# A nanobody against a YdhG-like domain

The site on this YdhG-like domain-containing protein from the Terrabacteria group posed a mixed chemical problem. Aromatic side chains and a methionine lay among lysine, arginines and exposed backbone, so a binder had to cover greasy surface without stranding polar groups. All structures and binding outcomes here were computed predictions, not measurements.

Target: MMAAPASVEEYLVALPERQRVALGMLRKTIKAAAPGVTEAISYGMPAFKLNGRFLVSYAAFRNHCSLFPASEAVREALGEELKPYFTGKGTIRFSADEPLPGALVKRIVQVRIEEIAARSRR

Starting nanobody: QVQLQESGGGLVQPGGSLRLSCAASGRISSIYIASWFRQAPGKEREFVAVAIDGPDETFYADSVQGRFTVSRDDAKNTVYLQMNSLKPEDTAVYYCAIDLDPSAPGEDPYWGQGTQVTVSA

Backbone model:
């Protein structure tokens, strides 16, 4: 039985260069913004978890890259700044040639951390 | 409340095809993540395929890549799994799962009851 990618590194090295570079930078930005996160493969994609809870996930597709999730809390906190990237019900889409600004990624992560903390206290 | 009903399973020969459907009913505004998992006897449930929120956002387990295609019809709240070039190792109960809430992906999905797929000569 053939195994799925065992690690985020295996996922990234299999990508075309432009996407690998873009997602590699995204990965570093998220790790810096969320001390204590762990990495895993979820739904076949790189995911970050914090205290066992889903924080964010990211992936490359044929013609774009995406960051998940853009929850209601994330959308409310970032407002118009997120709007150019937001699609669907909770997806942040970007091009490997136009990566998300690092400051925006950090804010998304910060909101997700607070959201997770609030849900855990329940 | 949300209920999921899978259909389309059955017995098929190696190399054959099946199309699974998963119809969601109840209080559904829209589906955020739609996914398929499978469980063979004596094994843990494993990921098969996912169709995420945005257009063209699908992923597959390596073991089914190129053979299976997940799709969704959001107007009908229905998720599909087209399974081609089936192998005996694809034999399992296939489960549909959906997430409606972007704030907690994968943490409390709705699950169907499963549909049996058997691939044997």
């Amino acid at each position: 039985m053939m195994a799925a990618p065992a690690s985020v590194e295996e996922y990234l090295v299999a990508l075309p260069e432009r996407q690998r570079v873009a997602l590699g930078m995204l990965r570093k930005t998220i790790k810096a913004a969320a001390p204590g996160v762990t990495e895993a493969i979820s739904y076949g994609m790189p995911a970050f978890k914090l205290n066992g809870r889903f924080l964010v996930s990211y992936a490359a597709f044929r013609n774009h890259c995406s960051l998940f999730p853009a929850s209601e809390a994330v959308r409310e906190a970032l407002g118009e700044e997120l709007k150019p990237y937001f699609t669907g019900k909770g997806t942040i889409r970007f091009s490997a040639d136009e990566p998300l600004p690092g400051a925006l990624v950090k804010r998304i992560v910060q909101v997700r951390i607070e959201e997770i903390a609030a849900r855990s206290r329940r | 409340q949300v209920q999921l009903q899978e259909s389309g399973g059955g017995l098929v020969q190696p190399g054959g095809s099946l199309r699974l459907s998963c119809a969601a009913s109840g209080r559904i505004s829209s589906i955020y993540i739609a996914s398929w998992f499978r469980q063979a006897p004596g094994k843990e449930r494993e990921f098969v395929a996912v169709a995420i929120d945005g257009p063209d956002e699908t992923f597959y387990a390596d073991s089914v890549q190129g053979r299976f295609t997940v799709s969704r019809d959001d107007a009908k709240n229905t998720v599909y799994l087209q399974m081609n070039s089936l192998k005996p190792e694809d034999t399992a109960v296939y489960y549909c799962a959906i997430d409606l809430d972007p704030s907690a992906p994968g943490e409390d999905p709705y699950w169907g009851q499963g549909t049996q797929v058997t691939v044997s000569a």

Numbering runs sequentially along each chain, without an antibody scheme. Each trial edited the nanobody's best version so far, the template, and was compared with it.

## The charged contacts

The first trial combined V50I and D101W. The binder's Val50 had rested against target Tyr43, and its Asp101 had formed a salt bridge with target Arg119. The pair was predicted to be very harmful. Ile50 still met Tyr43, but Trp101 lay against the target's Arg75 and Lys89, and the binder shifted. Replacing a charge partner with a bulky ring may have unsettled the fit.

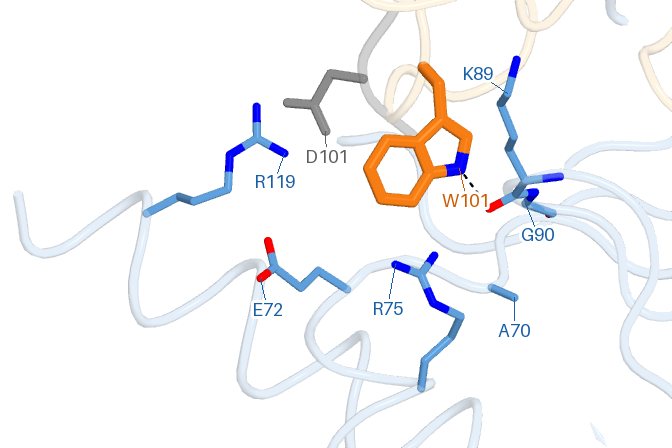
D101W near target Arg75, Lys89 and Arg119, with the old side chain gray, the new one orange and target residues blue. Here and below, any dashes link polar atoms that lie close in one sampled model; the text counts only contacts that most of the models share.

Next came E57D and E107M. The binder's Glu57 had bridged to target Arg93 and hydrogen-bonded to His64 and Ser66, while its Glu107 had paired with target Arg53 and bonded to the Phe54 backbone. These edits were predicted to diminish binding. The shorter Asp57 kept its hydrogen bonds but missed Arg93, and Met107 offered only nonpolar contact. Either lost salt bridge could have contributed.

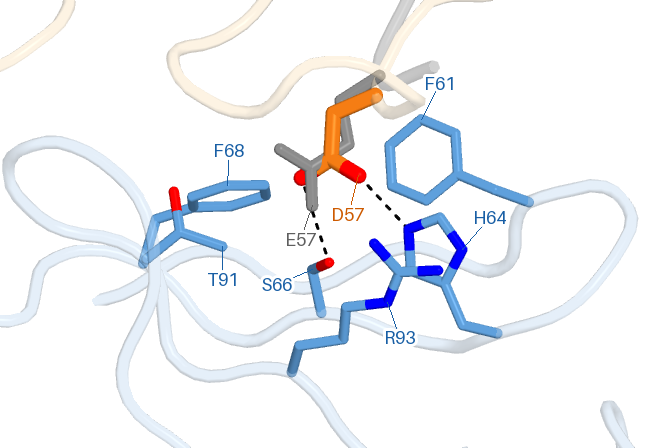
E57D beside target His64, Ser66 and Arg93.

## CDR1 and the aromatic contacts

S30R and A104S altered binder Ser30, hydrogen-bonded to target Lys89, and Ala104, which grazed target Arg119. They were predicted to be harmless but brought no gain, so the template stayed. Arg30 leaned against Lys89 without hydrogen bonds, and Ser104 remained peripheral. Serine's bonds at position 30 appeared dispensable.

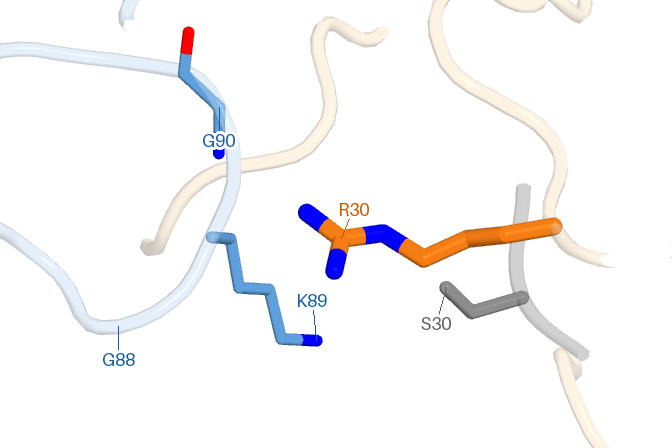
S30R beside target Gly88, Lys89 and Gly90.

Y32F was then tried with E107Y. Binder Tyr32 had touched target Pro69 and Lys89 and bonded to the Gly90 backbone, while Glu107 held its Arg53 salt bridge. The prediction was for diminished binding. Phe32 lost the hydrogen bond but reached target Phe68, and Tyr107 bonded to the target's Gly52 backbone. Both neutral replacements of Glu107 had now accompanied a decline, suggesting that its charge mattered.

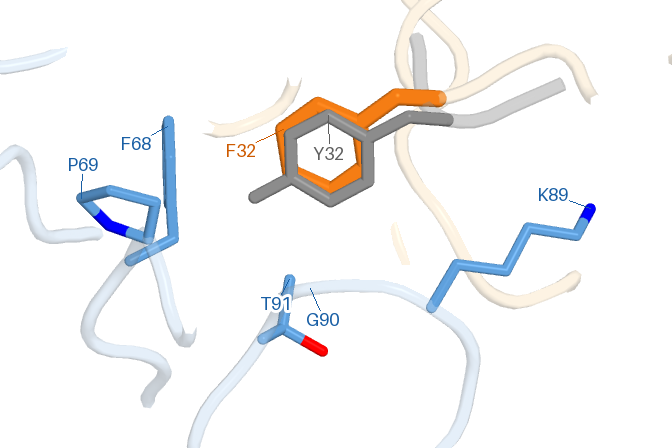
Y32F among target Phe68, Pro69, Lys89 and Gly90.

In CDR2, G54Q and F59W changed a glycine with no lasting contact and a phenylalanine lying against target Met45, Ala59 and Phe61. Predicted binding was essentially unchanged, and neither edit was kept. Gln54 hydrogen-bonded to target Thr87, while Trp59 left the old partners for target Gly44. Gains and losses may have cancelled.

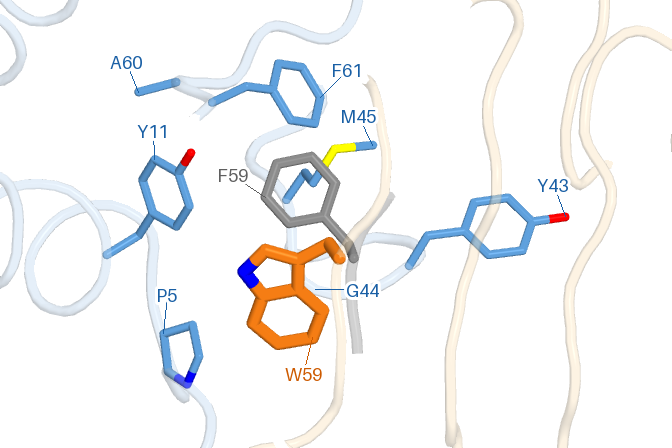
F59W near target Gly44, Met45 and Phe61.

## CDR3 and the surface around target Phe54

Y32F returned with P105F. Binder Tyr32 still lay by the target's Lys89 and Gly90, and Pro105 touched target Phe54 and Pro69. This combination was predicted to boost binding and became the template. Phe32 again reached Phe68, while Phe105 spread across the target's Tyr43, Met45, Phe54, Ser57 and Phe68. The new ring plausibly shielded greasy surface beyond proline's reach.

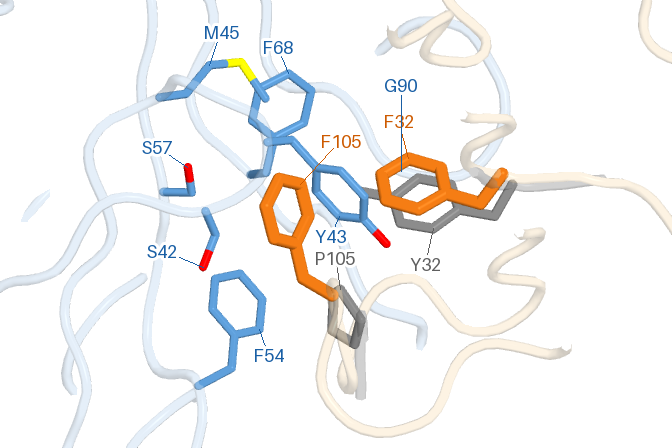
P105F and Y32F with target Tyr43, Met45, Phe54, Phe68 and Gly90.

F105H and P109T replaced that ring and a binder proline with no stable contact. They were predicted to be harmful. His105 hydrogen-bonded to target Ser42 and retained Tyr43 and Phe54, but lost Met45, Ser57 and Phe68; Thr109 bonded to Tyr43. The added hydrogen bonds apparently could not repay the lost nonpolar coverage.

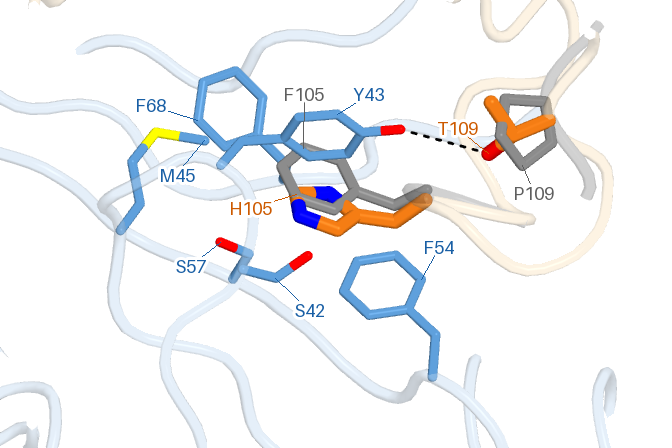
F105H and P109T with target Ser42, Tyr43, Met45 and Phe54.

Another trial joined A104S, at an alanine brushing target Phe54 and Arg119, with F105P, at the broadly engaged ring. Binding was predicted to diminish. Ser104 hardly engaged the target, and Pro105 reached only Phe54 and Phe68. Because A104S had been tolerated earlier, the missing ring was the likelier cause.

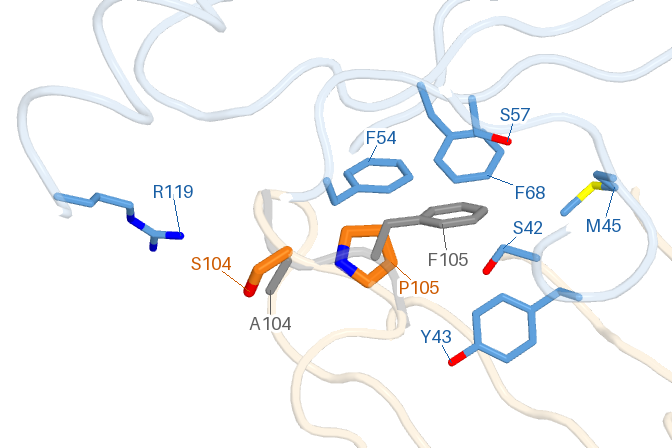
F105P and A104S with target Met45, Phe54, Phe68 and Arg119.

## Around target Tyr43 and Lys89

S30G and S35E changed the binder serines that bonded to target Lys89 and skimmed target Tyr43, respectively. With no appreciable change in predicted binding, the template stood. Gly30 nearly let go of Lys89. Glu35 met Tyr43, while the binder's Phe37, Phe47 and Asp99 lost their contacts with it, perhaps an even exchange.

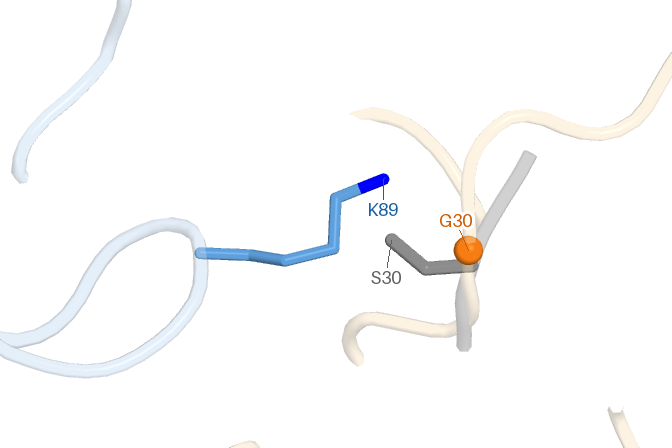
S30G beside target Lys89.

P102Q and P109Y followed. Binder Pro102 had nestled against target Lys89 and Gly90, whereas Pro109 had no steady partner. Together they were predicted to be harmful. Gln102 touched target Ser71 and bonded to the Lys89 backbone; Tyr109 reached Tyr43, which lost its hydrogen bond to binder Asp99. The contacts gave no clear explanation, though removing prolines may have loosened the loop.

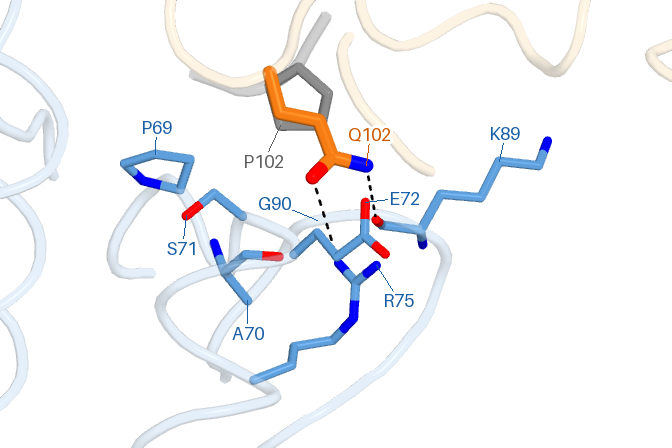
P102Q near target Ser71, Lys89 and Gly90.

F32Y and S103A addressed binder Phe32, against target Phe68, Lys89 and Gly90, and Ser103, bonded to target Arg112 and Arg119. The edits were predicted to be harmless, without benefit, and were dropped. Tyr32 traded Phe68 for the Gly90 hydrogen bond, while Ala103 kept only the bond from its backbone to Arg112. Either ring seemed acceptable at 32, and the hydroxyl at 103 seemed optional.

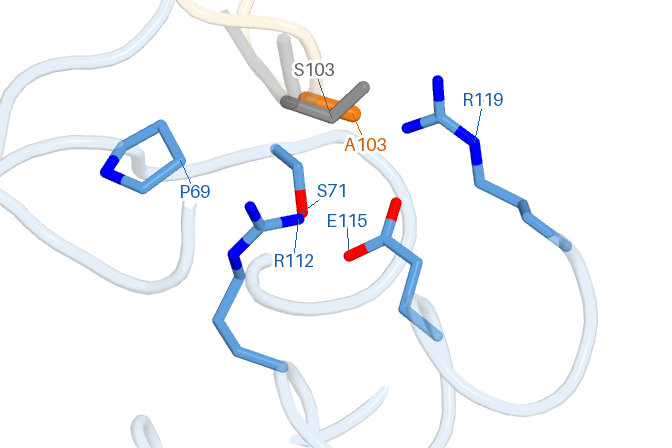
S103A near target Arg112, Glu115 and Arg119.

## CDR2 and the neighboring loops

E57S was paired with F105G. In this template, binder Glu57 touched target Phe61 and bonded to His64 and Ser66, while Phe105 covered the nonpolar patch. The pair was predicted to diminish binding. Binder Ser57 retained Phe61 and His64, but Gly105 scarcely reached the target. As with histidine and proline, reduced coverage at 105 was a probable cause.

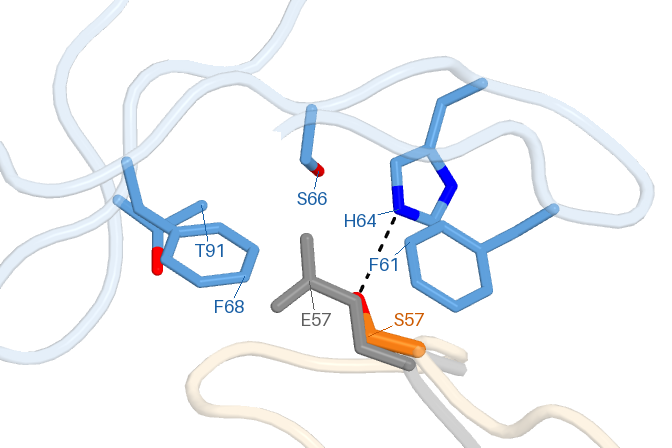
E57S near target Phe61, His64 and Ser66.

The following trial combined I33A, at an isoleucine touching target Tyr43, with E57S, at the glutamate bonded to His64 and Ser66. These were predicted to be helpful, and both entered the template. Ala33 made no lasting contact, and binder Ser57 kept only Phe61. Elsewhere, binder Asp99 settled against Tyr43, Phe47 reached target Gly44, and Phe59 met target Tyr11. Smaller side chains may have eased the fit, although the contacts did not settle why.

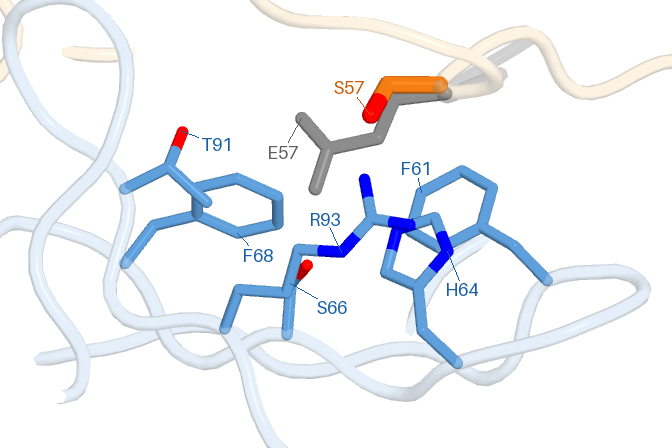
E57S with target Phe61, His64, Ser66 and Arg93.

D53G and S103L replaced binder Asp53, which touched target Gly88 and bonded to the Lys89 backbone, and Ser103, the partner of Arg112 and Arg119. A large loss of binding was predicted. Gly53 was almost detached, while Leu103 kept its backbone bond to Arg112 and pressed against target Ser71 and Arg119. Since alanine had been tolerated at 103, the lost aspartate or leucine's bulk seemed more to blame than the missing hydroxyl.

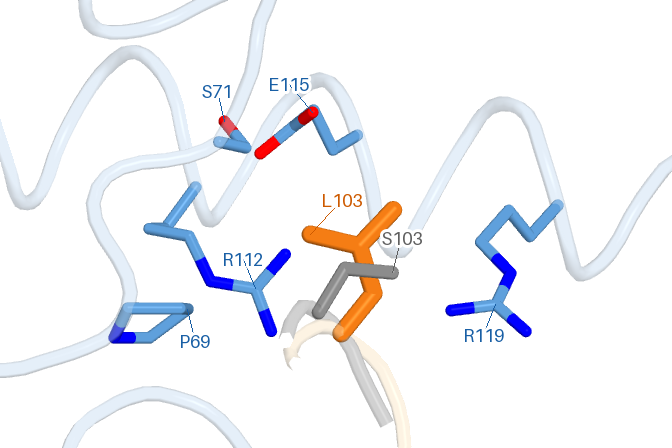
S103L among target Ser71, Arg112 and Arg119.

F59L came with G106F. Binder Phe59 now lay against target Tyr11 and Gly44, and Gly106 only brushed Tyr43. The edits were predicted to boost binding and were kept. Leu59 met target Met45 and Phe61, while Phe106 covered the target's Ser42, Tyr43, Met45, Ala47, Phe54 and Ser57. Both plausibly extended the buried nonpolar surface, though their shares could not be separated.

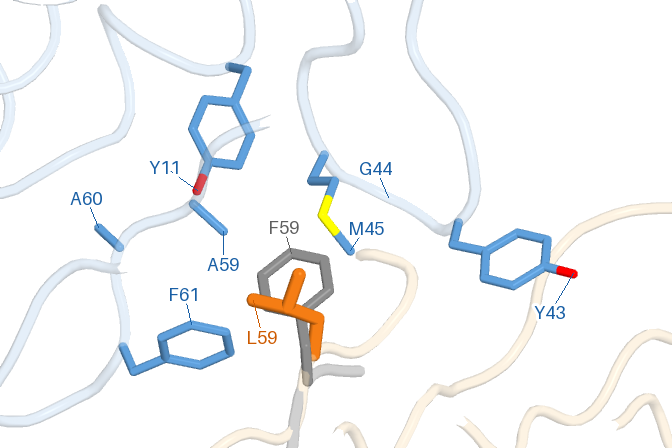
F59L near target Tyr11, Gly44, Met45 and Phe61.

## What the site favored

The best design carried Y32F, I33A, E57S, F59L, P105F and G106F. It was predicted to bind far better than the start, with a confidently modelled interface.

Final nanobody: QVQLQESGGGLVQPGGSLRLSCAASGRISSIFAASWFRQAPGKEREFVAVAIDGPDSTLYADSVQGRFTVSRDDAKNTVYLQMNSLKPEDTAVYYCAIDLDPSAFFEDPYWGQGTQVTVSA

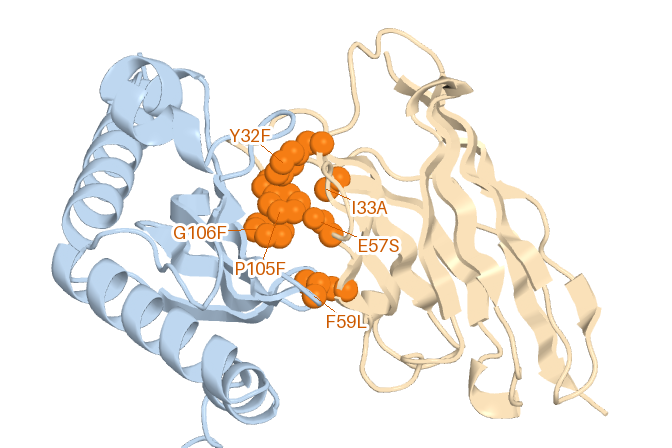
The final complex, with the target pale blue, the binder pale orange and side chains that differ from the start as orange spheres.

The predictions favored phenylalanines at binder positions 105 and 106 over the target's Tyr43, Met45 and Phe54, with leucine at 59 against Met45 and Phe61. Binder Phe37, Phe47, Val50 and Asp99 surrounded Tyr43. Around this core, the predictions favored keeping Asp53, Pro102 and an aromatic at 32 against the target's Lys89 loop, and Glu107 opposite Arg53. Small residues sufficed at 33 and 57, and position 30 was permissive.

Because edits came in pairs, individual assignments remained inferences. With that caveat, the predictions argued against small or polar residues at 105, bulky hydrophobes at 101 or 103, and removing the carboxylates at 53 or 107.